Mutational analysis of a minibinder against a bacterial isoprenyl transferase

Target, a bacterial isoprenyl transferase: MFSFLTKRSRSRKTREDGSQELDRERLPRHVAIIMDGNGRWARSRGLPRLAGHRAGVESLRDIVRACVDWGIGILTVYAFSTENWKRPHEEVEGLMNLLVEYLRRELAELRREGVQVRAIGRLEGLPRQAREELERARKETAANKRLILNLALNYGGRSELVDACRRIATLVARGELDPGEIDEEVINNFLYTAGLPDPDLLIRPSGEMRVSNFLLWQLAYTEFWVTDIYWPDFRREDLRRALLDYQQRERRFGGLKI

Starting minibinder, 87 residues: MTEELRKELEELLELAEEMIGVELENIQEKVELAGLIRKKLVKEFGKGSSKYKSKIWKILFSMAIEDVDEQLEDFRDLIKEILEENS

In silico complex, binder last:
């Protein structure tokens, strides 16, 4: 954790040329990020794809700290999709090893900083070592309240809806839920994100303007922010720009006066 | 449909038509407009017994593969349909 603080100090110096201060009273409660572009970042530099994924872990470290410092309540990150199993075995194994390494290396700092670690997705499909480290992180940080770090792993928005539908249908079949009572709130209560507010802001790096298979139900009212920056280059200054833009959006289109 | 809502939809339609396919200095304005239209359509037509509910949610799920211009085109077309059918 000491090296984390050293890198943070250097980053502060470079970002002090920013123009506006964040309004800490108008921050999004829940920020969601698709951590995309690691492979393209590596390819553009002639590096192995795993180097791009490792650099992306450093971005996550920086962004988690920024969320804590600024008082963001929830950060949900798309870390591994159900479609990512189609990647080469070595890359998938490397990604899972990076997750385990991240959790082991960062847990003491996450606990100290008040970060609660959660995970969503079909977690039973993850390698045993990853599942065990996730459970350890969840248990050891369960009482923390400054930031919920919500890791979407083996996650897909379509599979989330399938799982919710199956759970609802099981209750209906048992006579424990009336089909006529199924509304949006019932659906919300059976998603992996039950108990969390929907994201206020979605950030999509790497020049993509679609949401992929991420939080398909939950994003209906979410503000979207996109950037050409690949995830390994995304730092707290970039998050600051997204947050500043978020705070100004109602003013830009206020009352639809055009 | 109320006169206020009809006017809001007409304004959103004009904004969408001005921005579709146009290269902007700040892409965030286009993304923000798409989000504004999405939130408005979901709020007004995405719940209850609205005949447009399934079309709205189809567009929302299509955001998995559609970029912001494609999203705006779908929203524009739906707004036109709503305005025409409720004129």

No binding was measured, and all structures and outcomes described here were computed.

The site centred on a target loop running from G207 to T222 and the strand that follows it, E223 to V226, with the helical residues R249, R252 and F253 alongside. Helix 2 of the starting binder lay against the strand, the end of the loop and these helical residues. Binder helix 3 met the loop at V211, S212, L216, W217 and A220. Each mutant was made from, and compared with, the best design so far, termed the incumbent. All mutations were in the binder.

Upon G46->R, the complex was predicted to form far less readily. G46 sat in a binder loop and only grazed target E184. An arginine might have been expected to pair with that glutamate, but the mutant could not be placed reliably on the target. The original contact was too slight to explain a loss of this size, and G46 was retained.

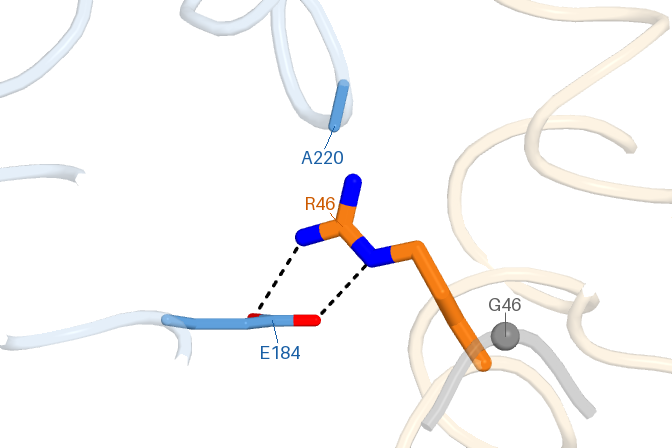
G46->R near target E184 and A220, with the old side chain in gray, the new one in orange and target residues in blue. The close-ups each come from a single predicted structure, whose polar contacts are dashed; the text follows the consensus of the predictions, so the two can differ.

Against the incumbent, the Q28->S mutant lost heavily on predicted affinity. Q28, in binder helix 2, had packed against target W225 and V226 and hydrogen-bonded to target R249 and the V226 backbone. No dependable binding mode emerged with serine. Although serine can also form hydrogen bonds, it was probably too short to reach the target strand.

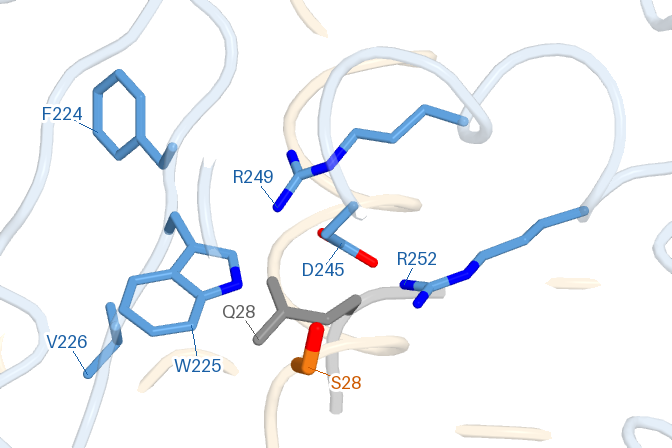
Q28->S with target F224, W225, V226, D245, R249 and R252.

In the E11->K/I27->F/K39->H mutant, predicted recognition of the target was far poorer. Binder E11, in helix 1, had only brushed target L256. In binder helix 2, I27 had rested on target M209 and V226, while K39 had packed against target Y221 and formed a salt bridge with target E223. The placement of the mutant was uncertain. A short, mostly neutral histidine could have forfeited the salt bridge, and phenylalanine could have crowded the interface, but no single mutation could be blamed.

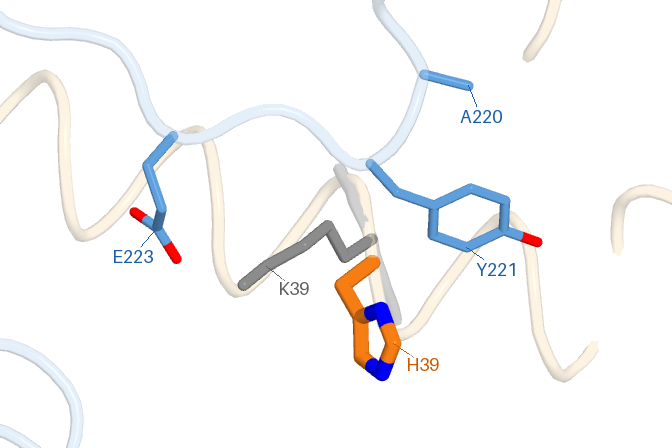
K39->H with target A220, Y221 and E223, shown with the mutant superimposed on the pose of the earlier design.

Per the model, R38->I probably impaired recognition of the target severely. From binder helix 2, R38 had hydrogen-bonded to the backbone of target L219, A220 and T222 and lain against target A220 and F224. A guanidinium group can donate to several backbone carbonyls at once, whereas the isoleucine side chain has no donor. This difference plausibly explained why the mutant found no well-defined position on the target.

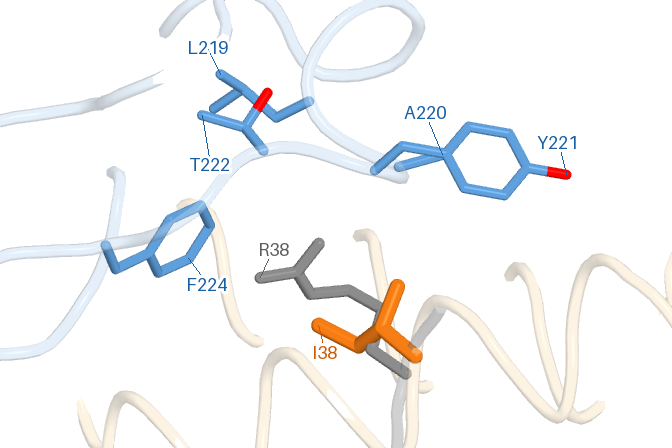
R38->I with target L219, A220, Y221, T222 and F224, the mutant overlaid on the earlier design's pose.

Adding M63->F to the binder was expected to make binding weaker. M63, in binder helix 3, had made a backbone-to-backbone hydrogen bond with target V211 and packed against target F224. The mutant gave no trustworthy arrangement of the complex. Phenylalanine kept the position hydrophobic, so its rigid ring may have fitted poorly in a space that suited the flexible methionine.

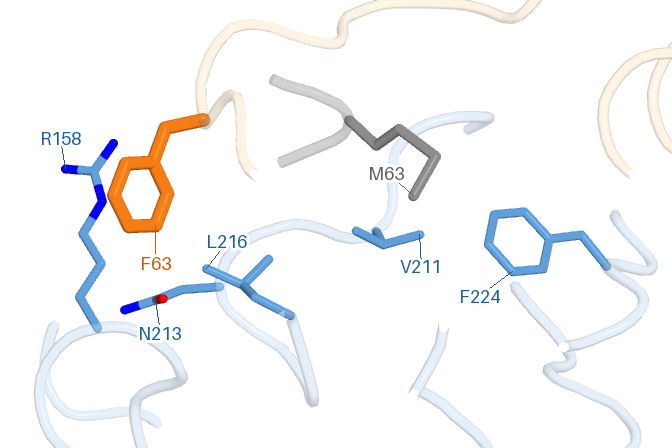
M63->F with target R158, V211, N213, L216 and F224, the mutant aligned onto the earlier design's pose.

For the binder in complex with the target, K39->R was computed to be an affinity-enhancing mutation. Like the lysine, the arginine in binder helix 2 packed against target Y221 and formed a salt bridge with target E223. Elsewhere, binder K47 lost its contact with target E184. Because the partners at position 39 were unchanged, the gain may have reflected geometry, as a flat guanidinium group suits both an aromatic ring and a carboxylate. This mutant replaced the starting design as the incumbent.

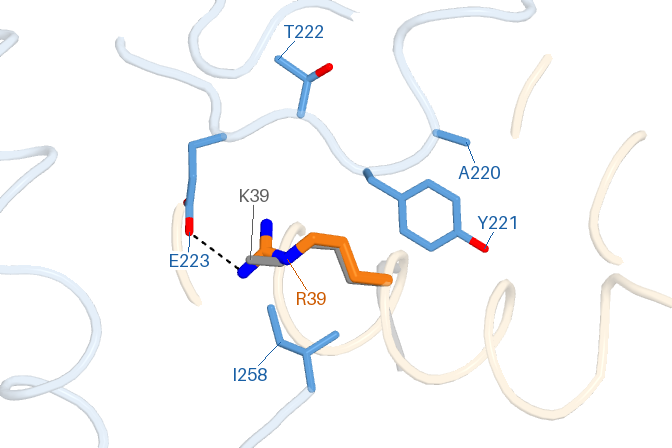
K39->R with target A220, Y221, T222, E223 and I258.

Upon K43->W/W57->V/F61->L, the modelled complex formed less readily. In binder helix 2, K43 had packed against target I258 and hydrogen-bonded to its backbone, and tryptophan kept only the packing. In binder helix 3, W57 had rested on target W217, and F61 on target L161 and L216, but neither smaller replacement held a steady contact. Binder L36 gained contact with target L256, while binder A64 stopped packing against target S212. The loss of aromatic bulk was a likely contributor, although this mutant did not separate the three effects, and it was discarded.

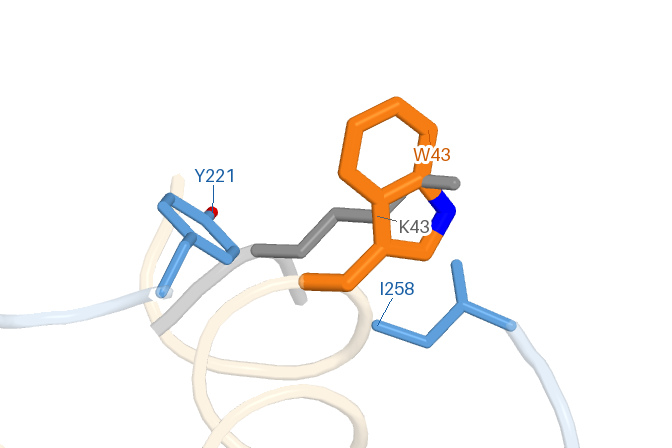
K43->W with target Y221 and I258.

Against the incumbent, the L36->A mutant lost by a wide margin on computed affinity. L36, in binder helix 2, had lain against the hydrophobic target residues F253 and I258. With alanine, the binder could not be positioned with confidence. A methyl group was presumably too small to cover this nonpolar patch.

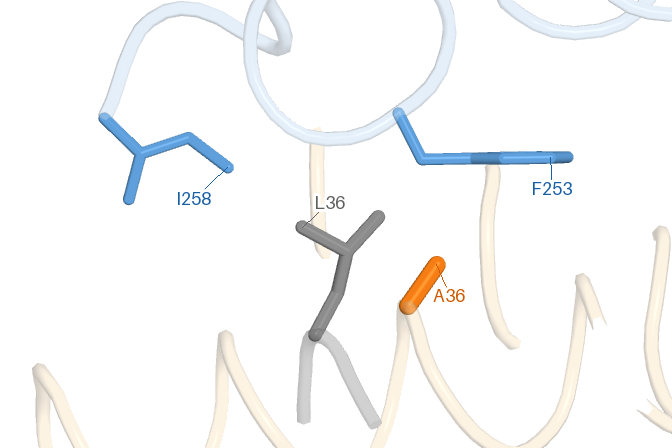
L36->A with target F253 and I258.

In the V31->P/L33->I/Q71->R mutant, recognition of the target was predicted to be much poorer. In binder helix 2, V31 had packed against target F224 and V226, and L33 against target F253. Binder Q71, in helix 4, had only skimmed target M209 and R210. No reliable complex was obtained. Proline lacks the amide hydrogen needed within a helix and may have distorted helix 2 where it met the strand, but contributions from the other two mutations could not be excluded.

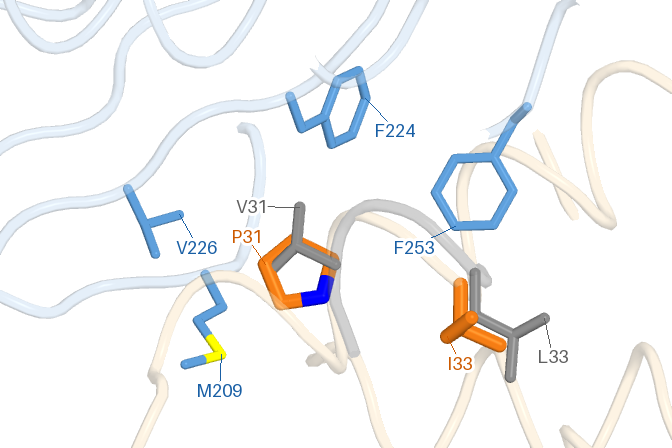
V31->P/L33->I with target M209, F224, V226 and F253.

Per the model, E32->W probably enhanced recognition of the target. E32, in binder helix 2, had packed against target R249 and F253 and formed a salt bridge with target R252. Tryptophan gave up the salt bridge, kept the packing and also reached target E223, while binder Q28 ceased to pack against target V226. A broad indole ring can lie against both arginine and aromatic side chains, and the added surface apparently outweighed the lost charge pair. The mutant became the incumbent, carrying W32 together with R39.

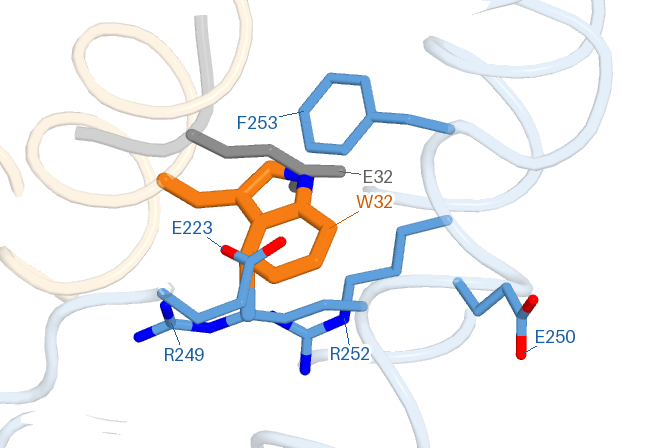
E32->W with target E223, R249, E250, R252 and F253.

Adding V42->A/G46->L/I65->D to the binder was expected to make binding tighter. At position 42 in binder helix 2, alanine kept the valine's contact with target Y221 but not that with A220. Binder loop residue L46 lightly touched target A220 and Y221 as well as E184, and D65 in binder helix 3 grazed target R210, as the isoleucine had. The surrounding packing shifted: binder I27 and Q28 gained contact with target V226, and target M209 now met binder V31 instead of I27 and V68.

The gain may have come from this reseating or from an acidic group near target R210, but it could not be assigned to one mutation. The acceptance of leucine at binder position 46 did suggest that the earlier loss with arginine had not reflected a strict need for glycine. All three mutations were carried forward.

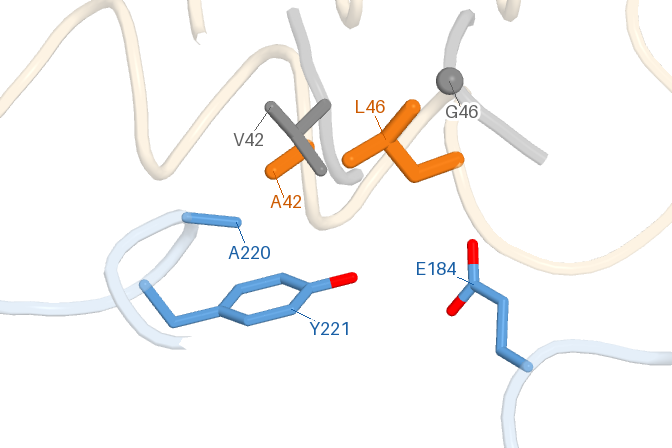
V42->A/G46->L with target E184, A220 and Y221.

In the modelled complex, E66->Q was an affinity-reducing mutation. Both residues at this binder loop position made only glancing contact with target M209 and R210. However, binder D67 lost its hydrogen bond to the backbone of target M209 and binder Q28 lost its packing against target V226, although binder M63 gained packing against target V211. The negative charge may have helped to hold the loop near target R210. The incumbent was kept.

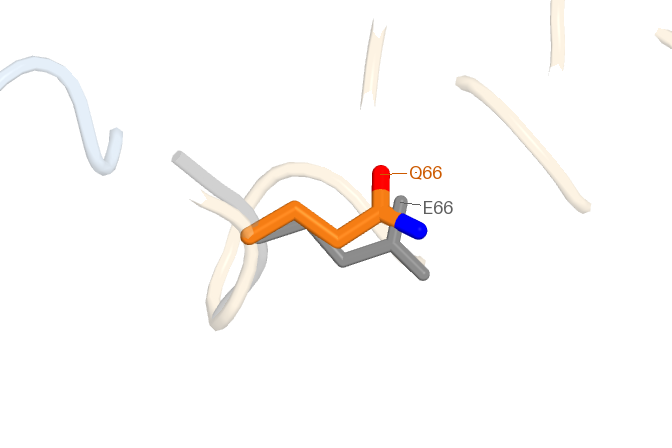
E66->Q, with no target residue close enough to be drawn.

Upon M19->I/L24->E/E66->Q, the complex was computed to form less readily. In binder helix 1, isoleucine preserved the contact of M19 with target F2. Binder loop residue L24 had also rested on F2, but glutamate, a poor partner for a nonpolar ring, made no lasting contact. Binder Q66 only brushed target R210, and the D67 hydrogen bond and Q28 packing were again lost from the binder. Since E66->Q had been unfavorable alone, the cost of the other two mutations remained unclear.

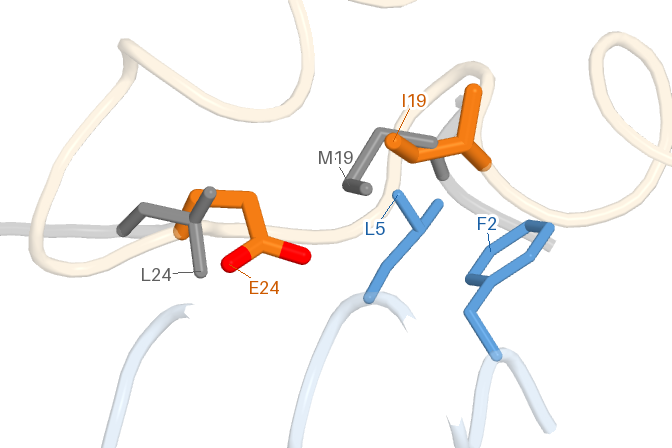
M19->I/L24->E with target F2 and L5.

Against the incumbent, the M63->E mutant lost badly on predicted affinity. The methionine in binder helix 3 had still packed against target F224 and shared a backbone hydrogen bond with target V211, whereas glutamate left the binding mode unresolved. Burying a charge beside these nonpolar residues was probably costly. Together with the milder loss for phenylalanine, this suggested that the position required both hydrophobicity and a suitable shape.

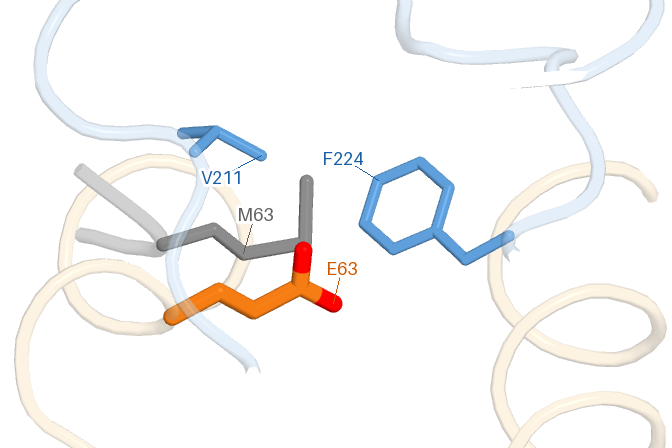
M63->E with target V211 and F224.

In the S54->G mutant, predicted recognition of the target was essentially intact. Neither serine nor glycine at this position in binder helix 3 made a persistent contact with the target, consistent with the neutral outcome. The mutation offered no advantage and was not carried forward.

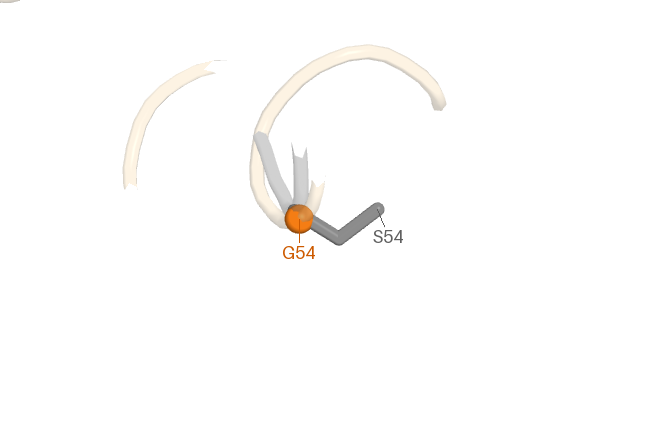
S54->G, with no target residue near enough to be shown.

Per the model, W57->V probably impaired recognition of the target to a large degree. W57, in binder helix 3, had packed against target W217, and valine made no stable contact. Binder Q28 lost its packing against target V226, and binder D67 its hydrogen bond to target M209, which again met binder I27 and V68 instead of V31. Valine was probably too small to replace the contact between the two tryptophans. The same mutation had been part of a milder loss in K43->W/W57->V/F61->L, but both the incumbent and the accompanying mutations differed there.

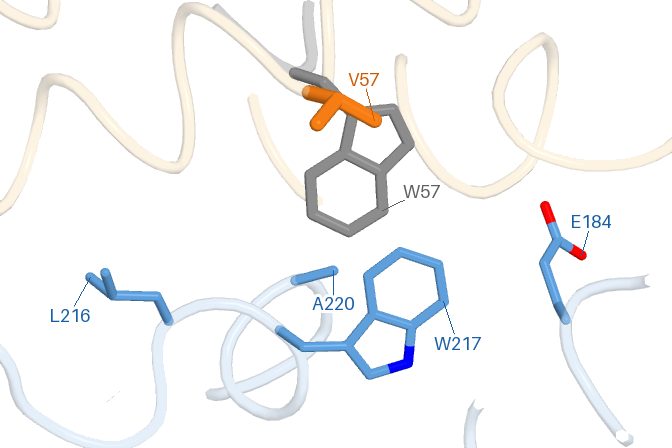
W57->V with target E184, L216, W217 and A220.

The best design overall carried E32->W/K39->R/V42->A/G46->L/I65->D. It was predicted to bind far better than the starting design, and its interface was modelled with confidence.

Final design: MTEELRKELEELLELAEEMIGVELENIQEKVWLAGLIRRKLAKEFLKGSSKYKSKIWKILFSMADEDVDEQLEDFRDLIKEILEENS

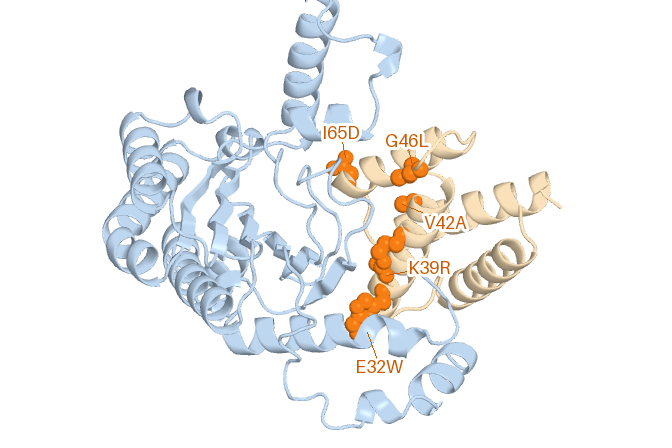
The final complex, with the target in pale blue, the binder in pale orange and the side chains that differ from the start as orange spheres.

Overall, the predictions favored a binder whose helix 2 combined long polar side chains with hydrophobic packing. Binder Q28 and R38 hydrogen-bonded to the target backbone, and arginine was preferred to lysine at binder position 39, beside target Y221 and E223. Binder I27 and V31 covered target V226, and binder L36 covered target F253 and I258. Tryptophan was preferred to glutamate at binder position 32, where in the final model it lay against target D245, R249 and R252. Beyond this helix, the predictions favored a large aromatic residue at binder position 57 against target W217, a flexible hydrophobic residue at 63 against target F224, and a negative charge at 66 near target R210. Binder A42, L46 and D65 were supported only as a set. The predictions argued against shortening binder Q28, L36, R38 or W57, placing phenylalanine or glutamate at 63, neutralizing E66, introducing arginine at 46 and, less certainly, putting proline into helix 2.